A helical minibinder for N-(5'-phosphoribosyl)anthranilate isomerase

The starting design is a 63-residue minibinder that lays two helices against N-(5'-phosphoribosyl)anthranilate isomerase from Bacillota. Every structure and binding change described here is a computational prediction, not an observation.

Target sequence: MNTRVKFCGLMNQEDVNLCVKAGVHMIGFVVEYPIPVPWNLTTDEARELIKQVPPFVSTCVVTGGSVEKVLDIVNKTVPNVVQLHYKEKLEDITEIVGQLQSKGIKTIKALRIDGNGNCDFEIKDPVEATRELCKTSISAILVDSYTESMPGGTGVMVNLSAFQTIQKESSLPVILAGGLNPTNIVSLIRGVHPFAVDVLTGVEERPGRKDPQKISLFMGSCQLV

Starting binder: MLGFSEFAKEIHATGKRALSVAEGPEEAQHFYDFYANAVRAQDSLTQRDKDFLLEALKKLRDQ

Modelled complex:
């Protein structure tokens, strides 16, 4: 096993069990996300699922918003990791990490990259954003490198240039996300050698439900490289 | 690939993309073995369809 794998957007016990059986390293649960998304769980729903995840599989809550909101969600769901996936300011990230570090809860900050290579963050330049994030006590950066360009017969386009720029600048592990699927994953891993990959919709049969065959194909493909 | 289930098409597309970046004949064989086994496991395919897809993957392995 070379590349670490996160499956995200889990909403029910059957799909959690499927991902655990497939040998996943981390399972993500979207909780009270600031805008409407199909995967959104309440804290109670997420807590019930997290309790069923066995040791050797990390649990991650994906959310965003104010310091108070994020800390409340973490306290109620009790995950191993929180992933900040919205427009958090550096000041708020620093406070969140400062309060969670003593509890042994790790923080990942997502940088969402638009079609022009700019971050959806208070710092638009990915090099500068990476440098400032690495001064905080977060544990990893996740690059959501999805583009909205028209897909051809080759599948989803991923902004690897932005990912490689962030990876080169970062002193932290960098996670590749955005538009990943079984078809593109081997070439993407070979191309940028990420610390980990994170996939959500690329392994679903429909929003909120994982496809067992896509899970198996994705996981097996990652293990080849 | 017309006429195959969507998942059978996905296995072939995935194998094609992976084999295109394989480094040397040993890695190409290793990738082929995985995707060939995925094809063989498809209960929805006839043996004739499996043989067709396996041949397509062999061609990709060998280029």
């Amino acid at each position: 096993m070379n590349t670490r794998v996160k499956f995200c957007g889990l909403m029910n016990q059957e799909d959690v069990n499927l991902c655990v059986k497939a040998g996943v390293h981390m399972i993500g649960f979207v909780v009270e996300y600031p805008i409407p998304v199909p995967w959104n769980l309440t804290t109670d729903e997420a807590r019930e699922l997290i309790k069923q995840v066995p040791p050797f599989v990390s649990t991650c809550v994906v959310t965003g918003g104010s310091v108070e909101k994020v800390l409340d969600i973490v306290n109620k769901t009790v995950p191993n990791v929180v992933q900040l996936h919205y427009k958090e300011k550096l000041e708020d990230i620093t406070e969140i990490v400062g309060q969670l570090q003593s509890k042994g809860i790790k923080t990942i900050k997502a940088l969402r990259i638009d079609g022009n290579g700019n971050c959806d963050f208070e710092i638009k330049d990915p090099v500068e954003a990476t440098r400032e994030l690495c001064k905080t006590s977060i544990s990893a950066i996740l690059v959501d490198s999805y583009t909205e360009s028209m897909p051809g017969g080759t599948g989803v386009m991923v902004n690897l240039s932005a990912f490689q720029t962030i990876q080169k600048e970062s002193s932290l592990p960098v996670i590749l996300a955005g538009g990943l699927n079984p078809t593109n994953i081997v070439s993407l891993i070979r191309g940028v050698h990420p610390f980990a990959v994170d996939v959500l919709t690329g392994v679903e049969e429909r929003p909120g439900r994982k496809d067992p065959q896509k899970i198996s194909l994705f996981m097996g493909s990652c293990q080849l490289v | 690939m017309l006429g195959f289930s969507e998942f059978a098409k996905e296995i072939h597309a995935t194998g094609k993309r992976a084999l295109s970046v394989a480094e040397g004949p040993e890695e190409a064989q290793h990738f082929y073995d995985f995707y060939a086994n995925a094809v063989r496991a498809q209960d929805s395919l006839t043996q004739r369809d499996k043989d067709f897809l396996l041949e397509a993957l062999k061609k990709l392995r060998d280029q």

Below, residues numbered above 63 belong to the target, and the rest to the binder. On the binder's first helix, F7, E10 and T14 rest against target L217, while R17, A18 and V21 follow the stretch from T183 to R190. The second helix sets H30, F31, F34 and Y35 around target L224. Binder E23 and E27 pair with R190, and Q42 hydrogen-bonds to Q213. Each variant is built from and compared with the current lead, which at first is this design.

Problem: What does R17Y, on the first helix, do to predicted binding?

Solution: It weakens it greatly. Arginine lies against target T183 and N184 and hydrogen-bonds to S187, whereas the tyrosine variant has no reliable placement. A rigid, bulky ring may fit poorly on this polar patch.

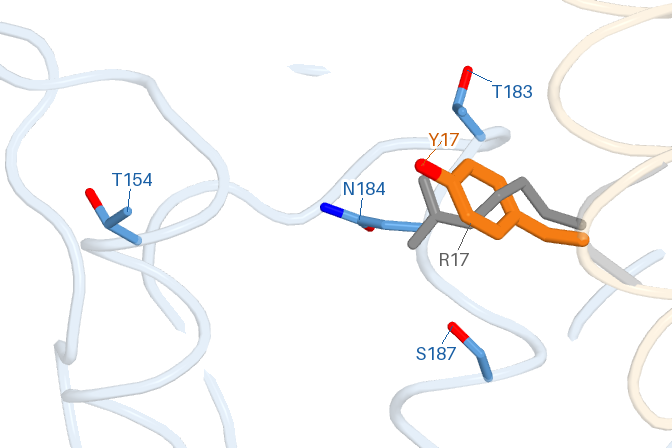
R17Y near target T183, N184 and S187, with the old side chain gray, the new one orange and target residues blue. Here and below, any dashes link polar atoms that lie close in one sampled model; the text goes by what most predictions agree on, which may be fewer bonds.

Problem: True or false: the F34S variant, altered on the second helix, is predicted to bind less tightly than the current lead.

Solution: True, by a wide margin. Phenylalanine covers target G220 and L224, and with serine the binder's position becomes uncertain. Glycine has no side chain, so G220 probably leaves room that a ring fills and serine cannot.

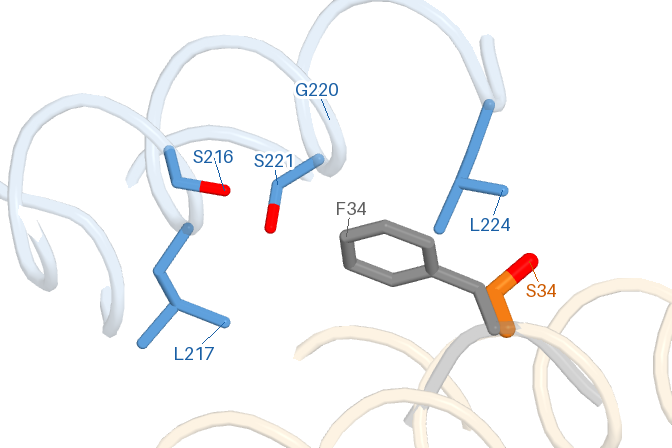
F34S overlaid on the earlier pose, near target L217, G220 and L224.

Problem: Is the effect of E23K with E27Q on modelled affinity positive, negative, or null?

Solution: Strongly negative. E23, in a loop, and E27, on the second helix, both form salt bridges with target R190. The swaps remove both negative charges and add a positive one, which likely explains why no convincing complex emerges. Their separate shares are unknown.

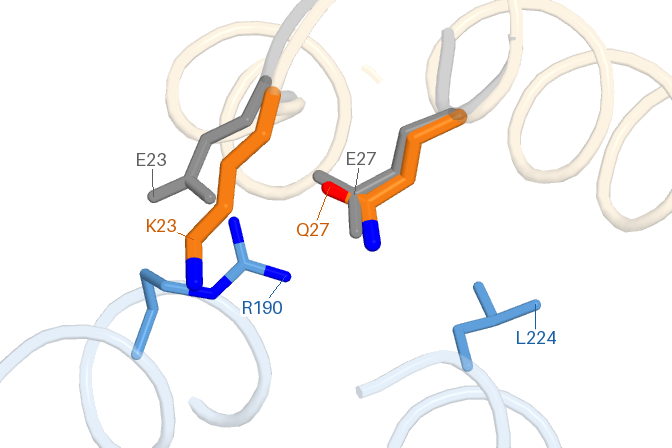
E23K and E27Q overlaid on the earlier pose, near target R190 and L224.

Problem: What is A38F, on the second helix, expected to do to binding?

Solution: It greatly strengthens predicted binding, and this variant becomes the current lead. Alanine makes no steady contact, but phenylalanine reaches target S216 and L217, plausibly burying surface that was left open. Elsewhere, binder S44 gains a hydrogen bond to Q213, while F7 and E10 lose their packing against L217.

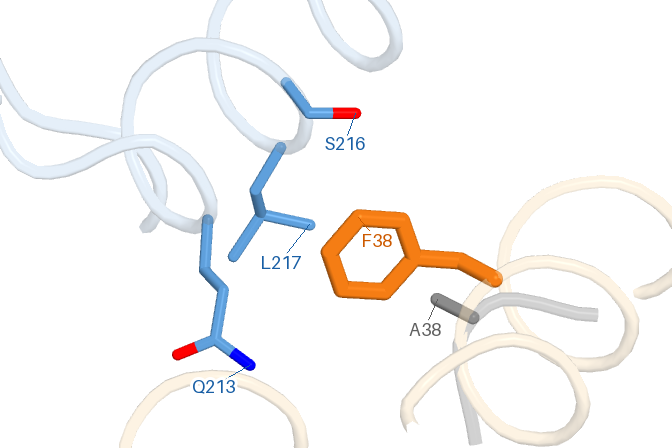
A38F with target Q213, S216 and L217.

Problem: True or false: with E10V and A13T on the first helix, computed binding is weaker than the current lead's.

Solution: False; it is roughly equal, and neither swap is kept. E10 leans on target K214, whereas valine only grazes T183 and L217. T13 meets T183 more fully than alanine does, and F7 regains L217. T14 loses its hydrogen bond, and R17 trades its bond to S187 for one to the T183 backbone. Gains and losses may cancel.

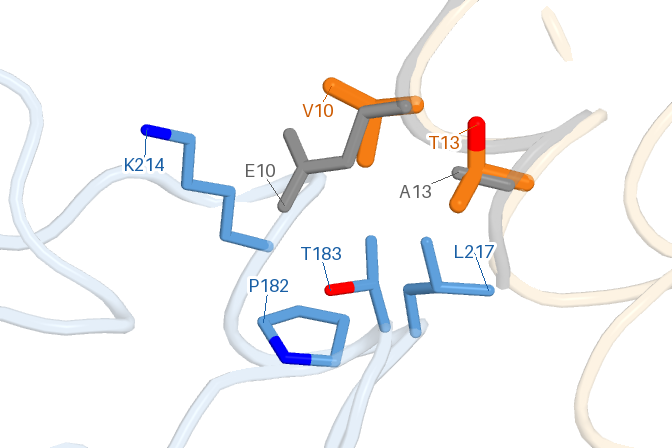
E10V and A13T with target P182, T183, K214 and L217.

Problem: Is the effect of F38K on predicted affinity positive, negative, or null?

Solution: Negative, and large. The ring against target S216 and L217 gives way to a charged chain, and the binder can no longer be placed reliably. Lysine is long, so the position seems to need nonpolar bulk as well as reach.

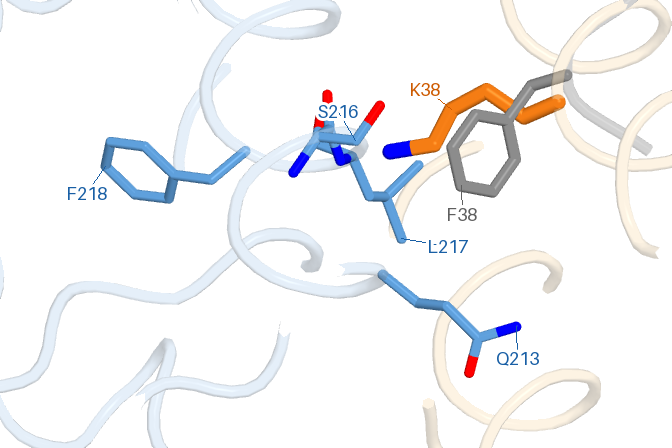
F38K overlaid on the earlier pose, near target Q213, S216 and L217.

Problem: What do E10D and R17S together do to modelled binding?

Solution: Nothing notable; it holds steady, and the current lead stays. The shorter acid only brushes target K214, T183 and L217. Serine replaces arginine's contacts with a hydrogen bond to the T183 backbone, and T14 loses its own bond to T183. In this pairing, a small polar residue can apparently stand in for arginine.

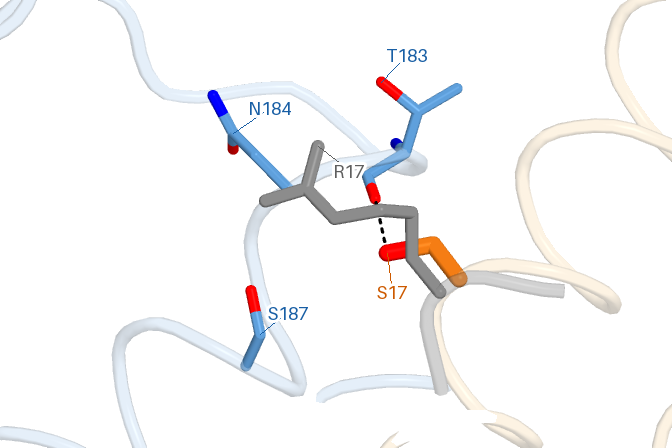
R17S with target T183, N184 and S187.

Problem: True or false: the loop swaps E23Q and S44N are expected to loosen binding.

Solution: False; predicted binding is about the same, and the pair is set aside. Glutamine loses the salt bridge but still rests on target R190, while asparagine bonds to Q213 as serine does. The charge at 23 seems dispensable while E27 remains.

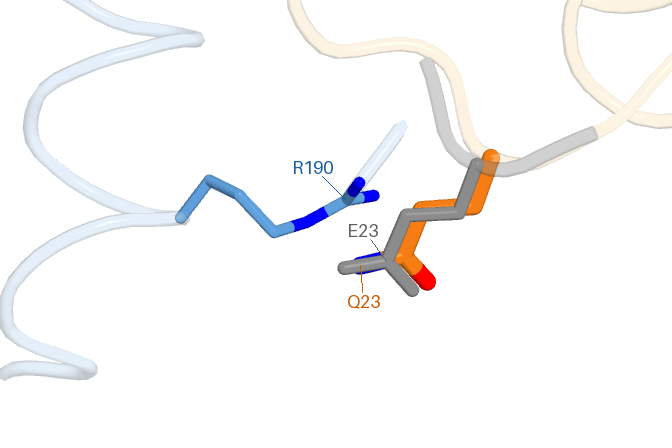
E23Q with target R190.

Problem: Is the effect of E10L on computed affinity positive, negative, or null?

Solution: Positive, so E10L joins A38F in the current lead. The side chain leaves target K214 for L217, a natural partner for leucine. The binder's N-terminus also engages, with M1 against Q213 and L2 against K214. L2 adds a backbone hydrogen bond to Q213 as S44 loses its bond there. Both the leucine contact and this rearrangement may contribute.

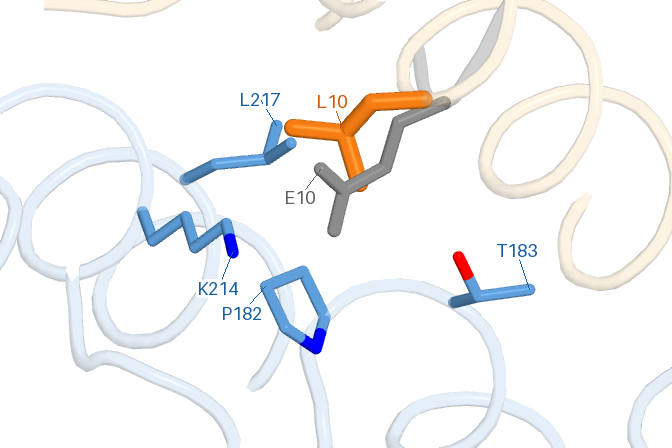
E10L with target P182, T183, K214 and L217.

Problem: What does V21D, on the first helix, do to predicted binding?

Solution: It weakens it sharply. Aspartate keeps the backbone hydrogen bond to target R190 and exchanges valine's packing on S187 for a hydrogen bond. However, binder R17 loses its bond to S187, and Y35 its bond to S221. The new bond probably cannot repay these losses and the cost of partly burying a charge.

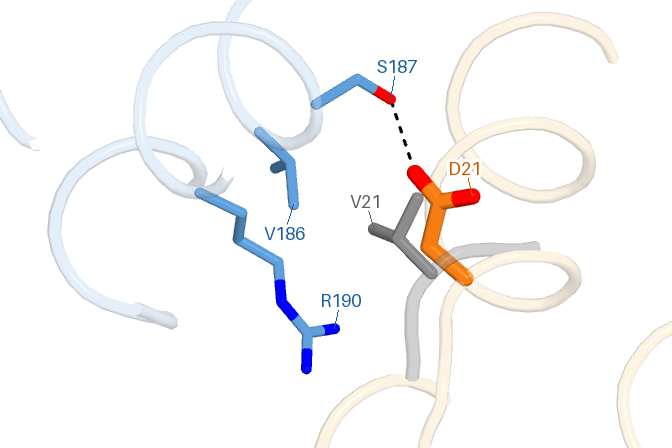
V21D with target V186, S187 and R190.

Problem: True or false: combining L2E, in the N-terminal loop, with V21D gives weaker modelled binding than the current lead has.

Solution: True, much weaker. Glutamate gives up leucine's hold on target Q213 and K214, while D21 bonds as in the previous variant. M1, I11 and T14 lose contacts, although F31 and S44 gain some. Since V21D alone is very costly, the effect of L2E remains unclear.

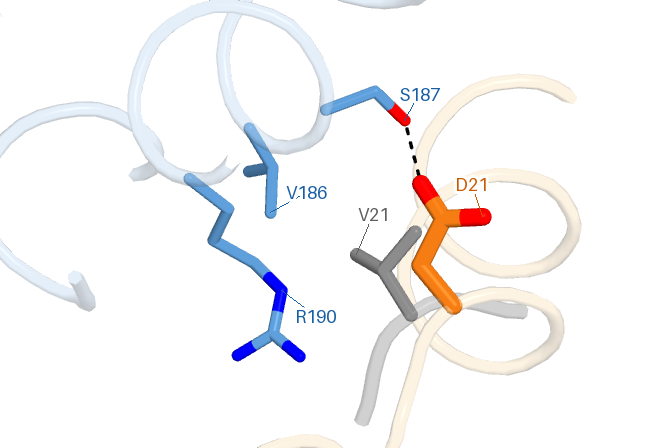
V21D in the paired variant, with target V186, S187 and R190.

Problem: Is the expected effect of F34Y on affinity positive, negative, or null?

Solution: Null, so phenylalanine stays. Tyrosine still covers target G220 and L224, and trades packing on L217 for a hydrogen bond to the S216 backbone. Set beside F34S, this suggests that the ring is what matters.

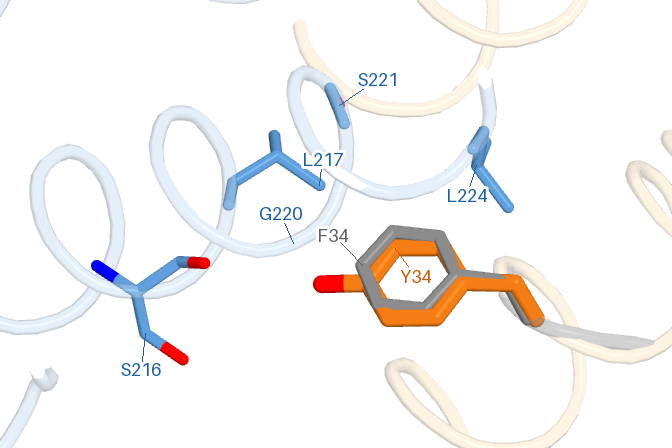
F34Y with target S216, L217, G220 and L224.

Problem: What does E27Y do to computed binding?

Solution: It weakens it severely. Tyrosine cannot form glutamate's salt bridge with target R190, and no dependable pose is found. Given that E23Q is tolerated, E27 looks like the more important acid, though tyrosine's bulk could also be at fault.

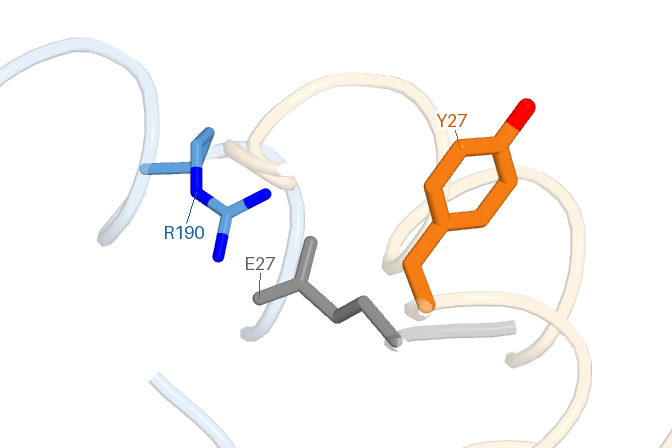
E27Y overlaid on the earlier pose, near target R190.

Problem: True or false: the variant with F7L and F34H, one swap on each of the two helices, is predicted to bind less tightly than the current lead.

Solution: False; the two are about level, and the lead is unchanged. Leucine keeps position 7 against target Q213, and histidine covers G220 and L224, though not L217. Contacts lost at binder L2, I11 and F38 bring no evident net cost. Again, a ring at 34 appears sufficient.

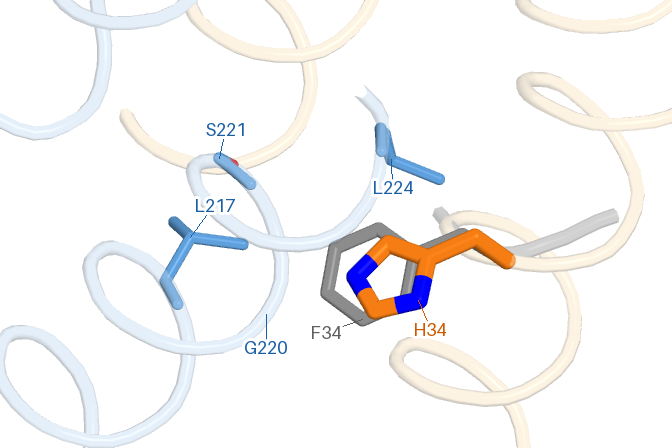
F34H with target L217, G220, S221 and L224.

Problem: Is the effect of T14A with R17D on modelled affinity positive, negative, or null?

Solution: Positive, and both swaps enter the current lead. Alanine loses threonine's hydrogen bond to target T183 and only skims P182, T183 and L217. Aspartate keeps arginine's partners and adds hydrogen bonds to the backbone of V186 and S187. These lie near the start of a target helix, where free backbone NH groups suit a carboxylate. Nearby, L10, A13 and V21 gain packing, while M1, E23 and F31 lose some. Capping that helix is a plausible reason for the gain, but neither swap is tested alone.

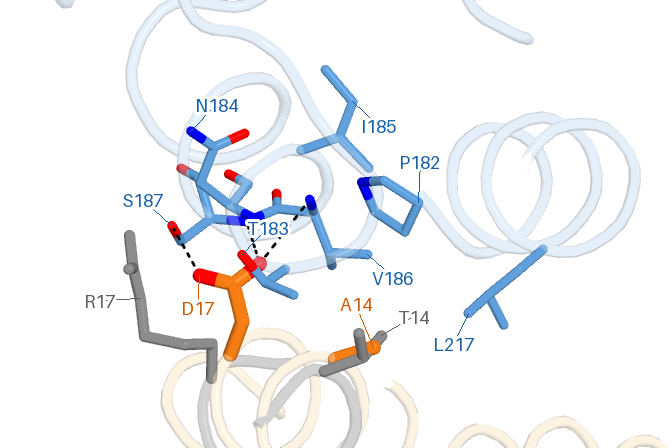
T14A and R17D with target T183, N184, V186 and S187.

Problem: What does L10I do to predicted binding?

Solution: Nothing notable, so leucine stays. Leucine sits against target P182 and L217, whereas isoleucine makes only light contact with T183, K214 and L217. The contacts do not explain why this looser fit costs nothing.

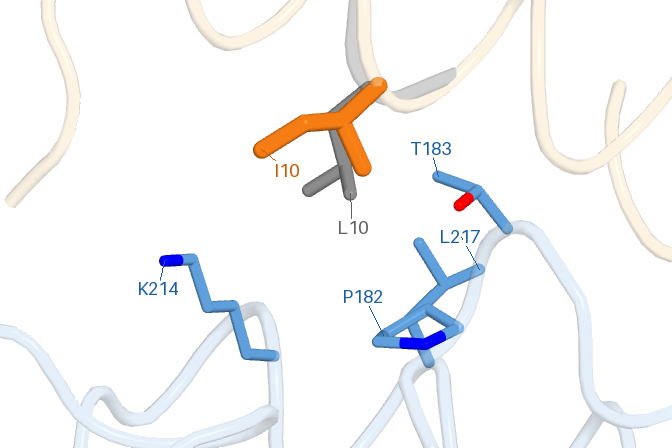
L10I with target P182, T183, K214 and L217.

The best design overall carries E10L, T14A, R17D and A38F. Its interface is confidently modelled, and it is predicted to bind far better than the start.

Final binder: MLGFSEFAKLIHAAGKDALSVAEGPEEAQHFYDFYANFVRAQDSLTQRDKDFLLEALKKLRDQ

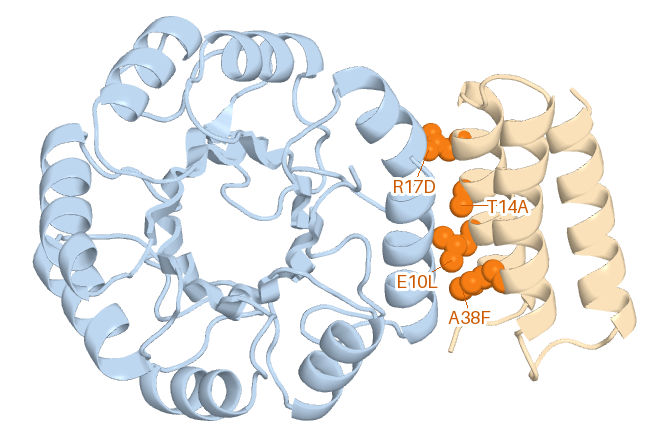
The final complex, with the target pale blue, the binder pale orange and side chains that differ from the start as orange spheres.

The predictions favor a binder that covers target L217, G220 and L224 with aromatic side chains. Phenylalanine at 38 does far better than alanine or lysine, and position 34 accepts phenylalanine, tyrosine or, alongside F7L, histidine, but not serine. F31 and Y35 complete this face, though neither is varied. At 10, leucine or isoleucine is preferred to the original glutamate.

On the polar side, the predictions favor glutamate at 27 facing target R190, and aspartate at 17, paired with alanine at 14, facing the backbone of V186 and S187. Position 23 can be neutral while E27 is present. They argue against tyrosine at 17 or 27, against combining lysine at 23 with glutamine at 27, and against replacing valine at 21 with aspartate, even though it offers a new hydrogen bond.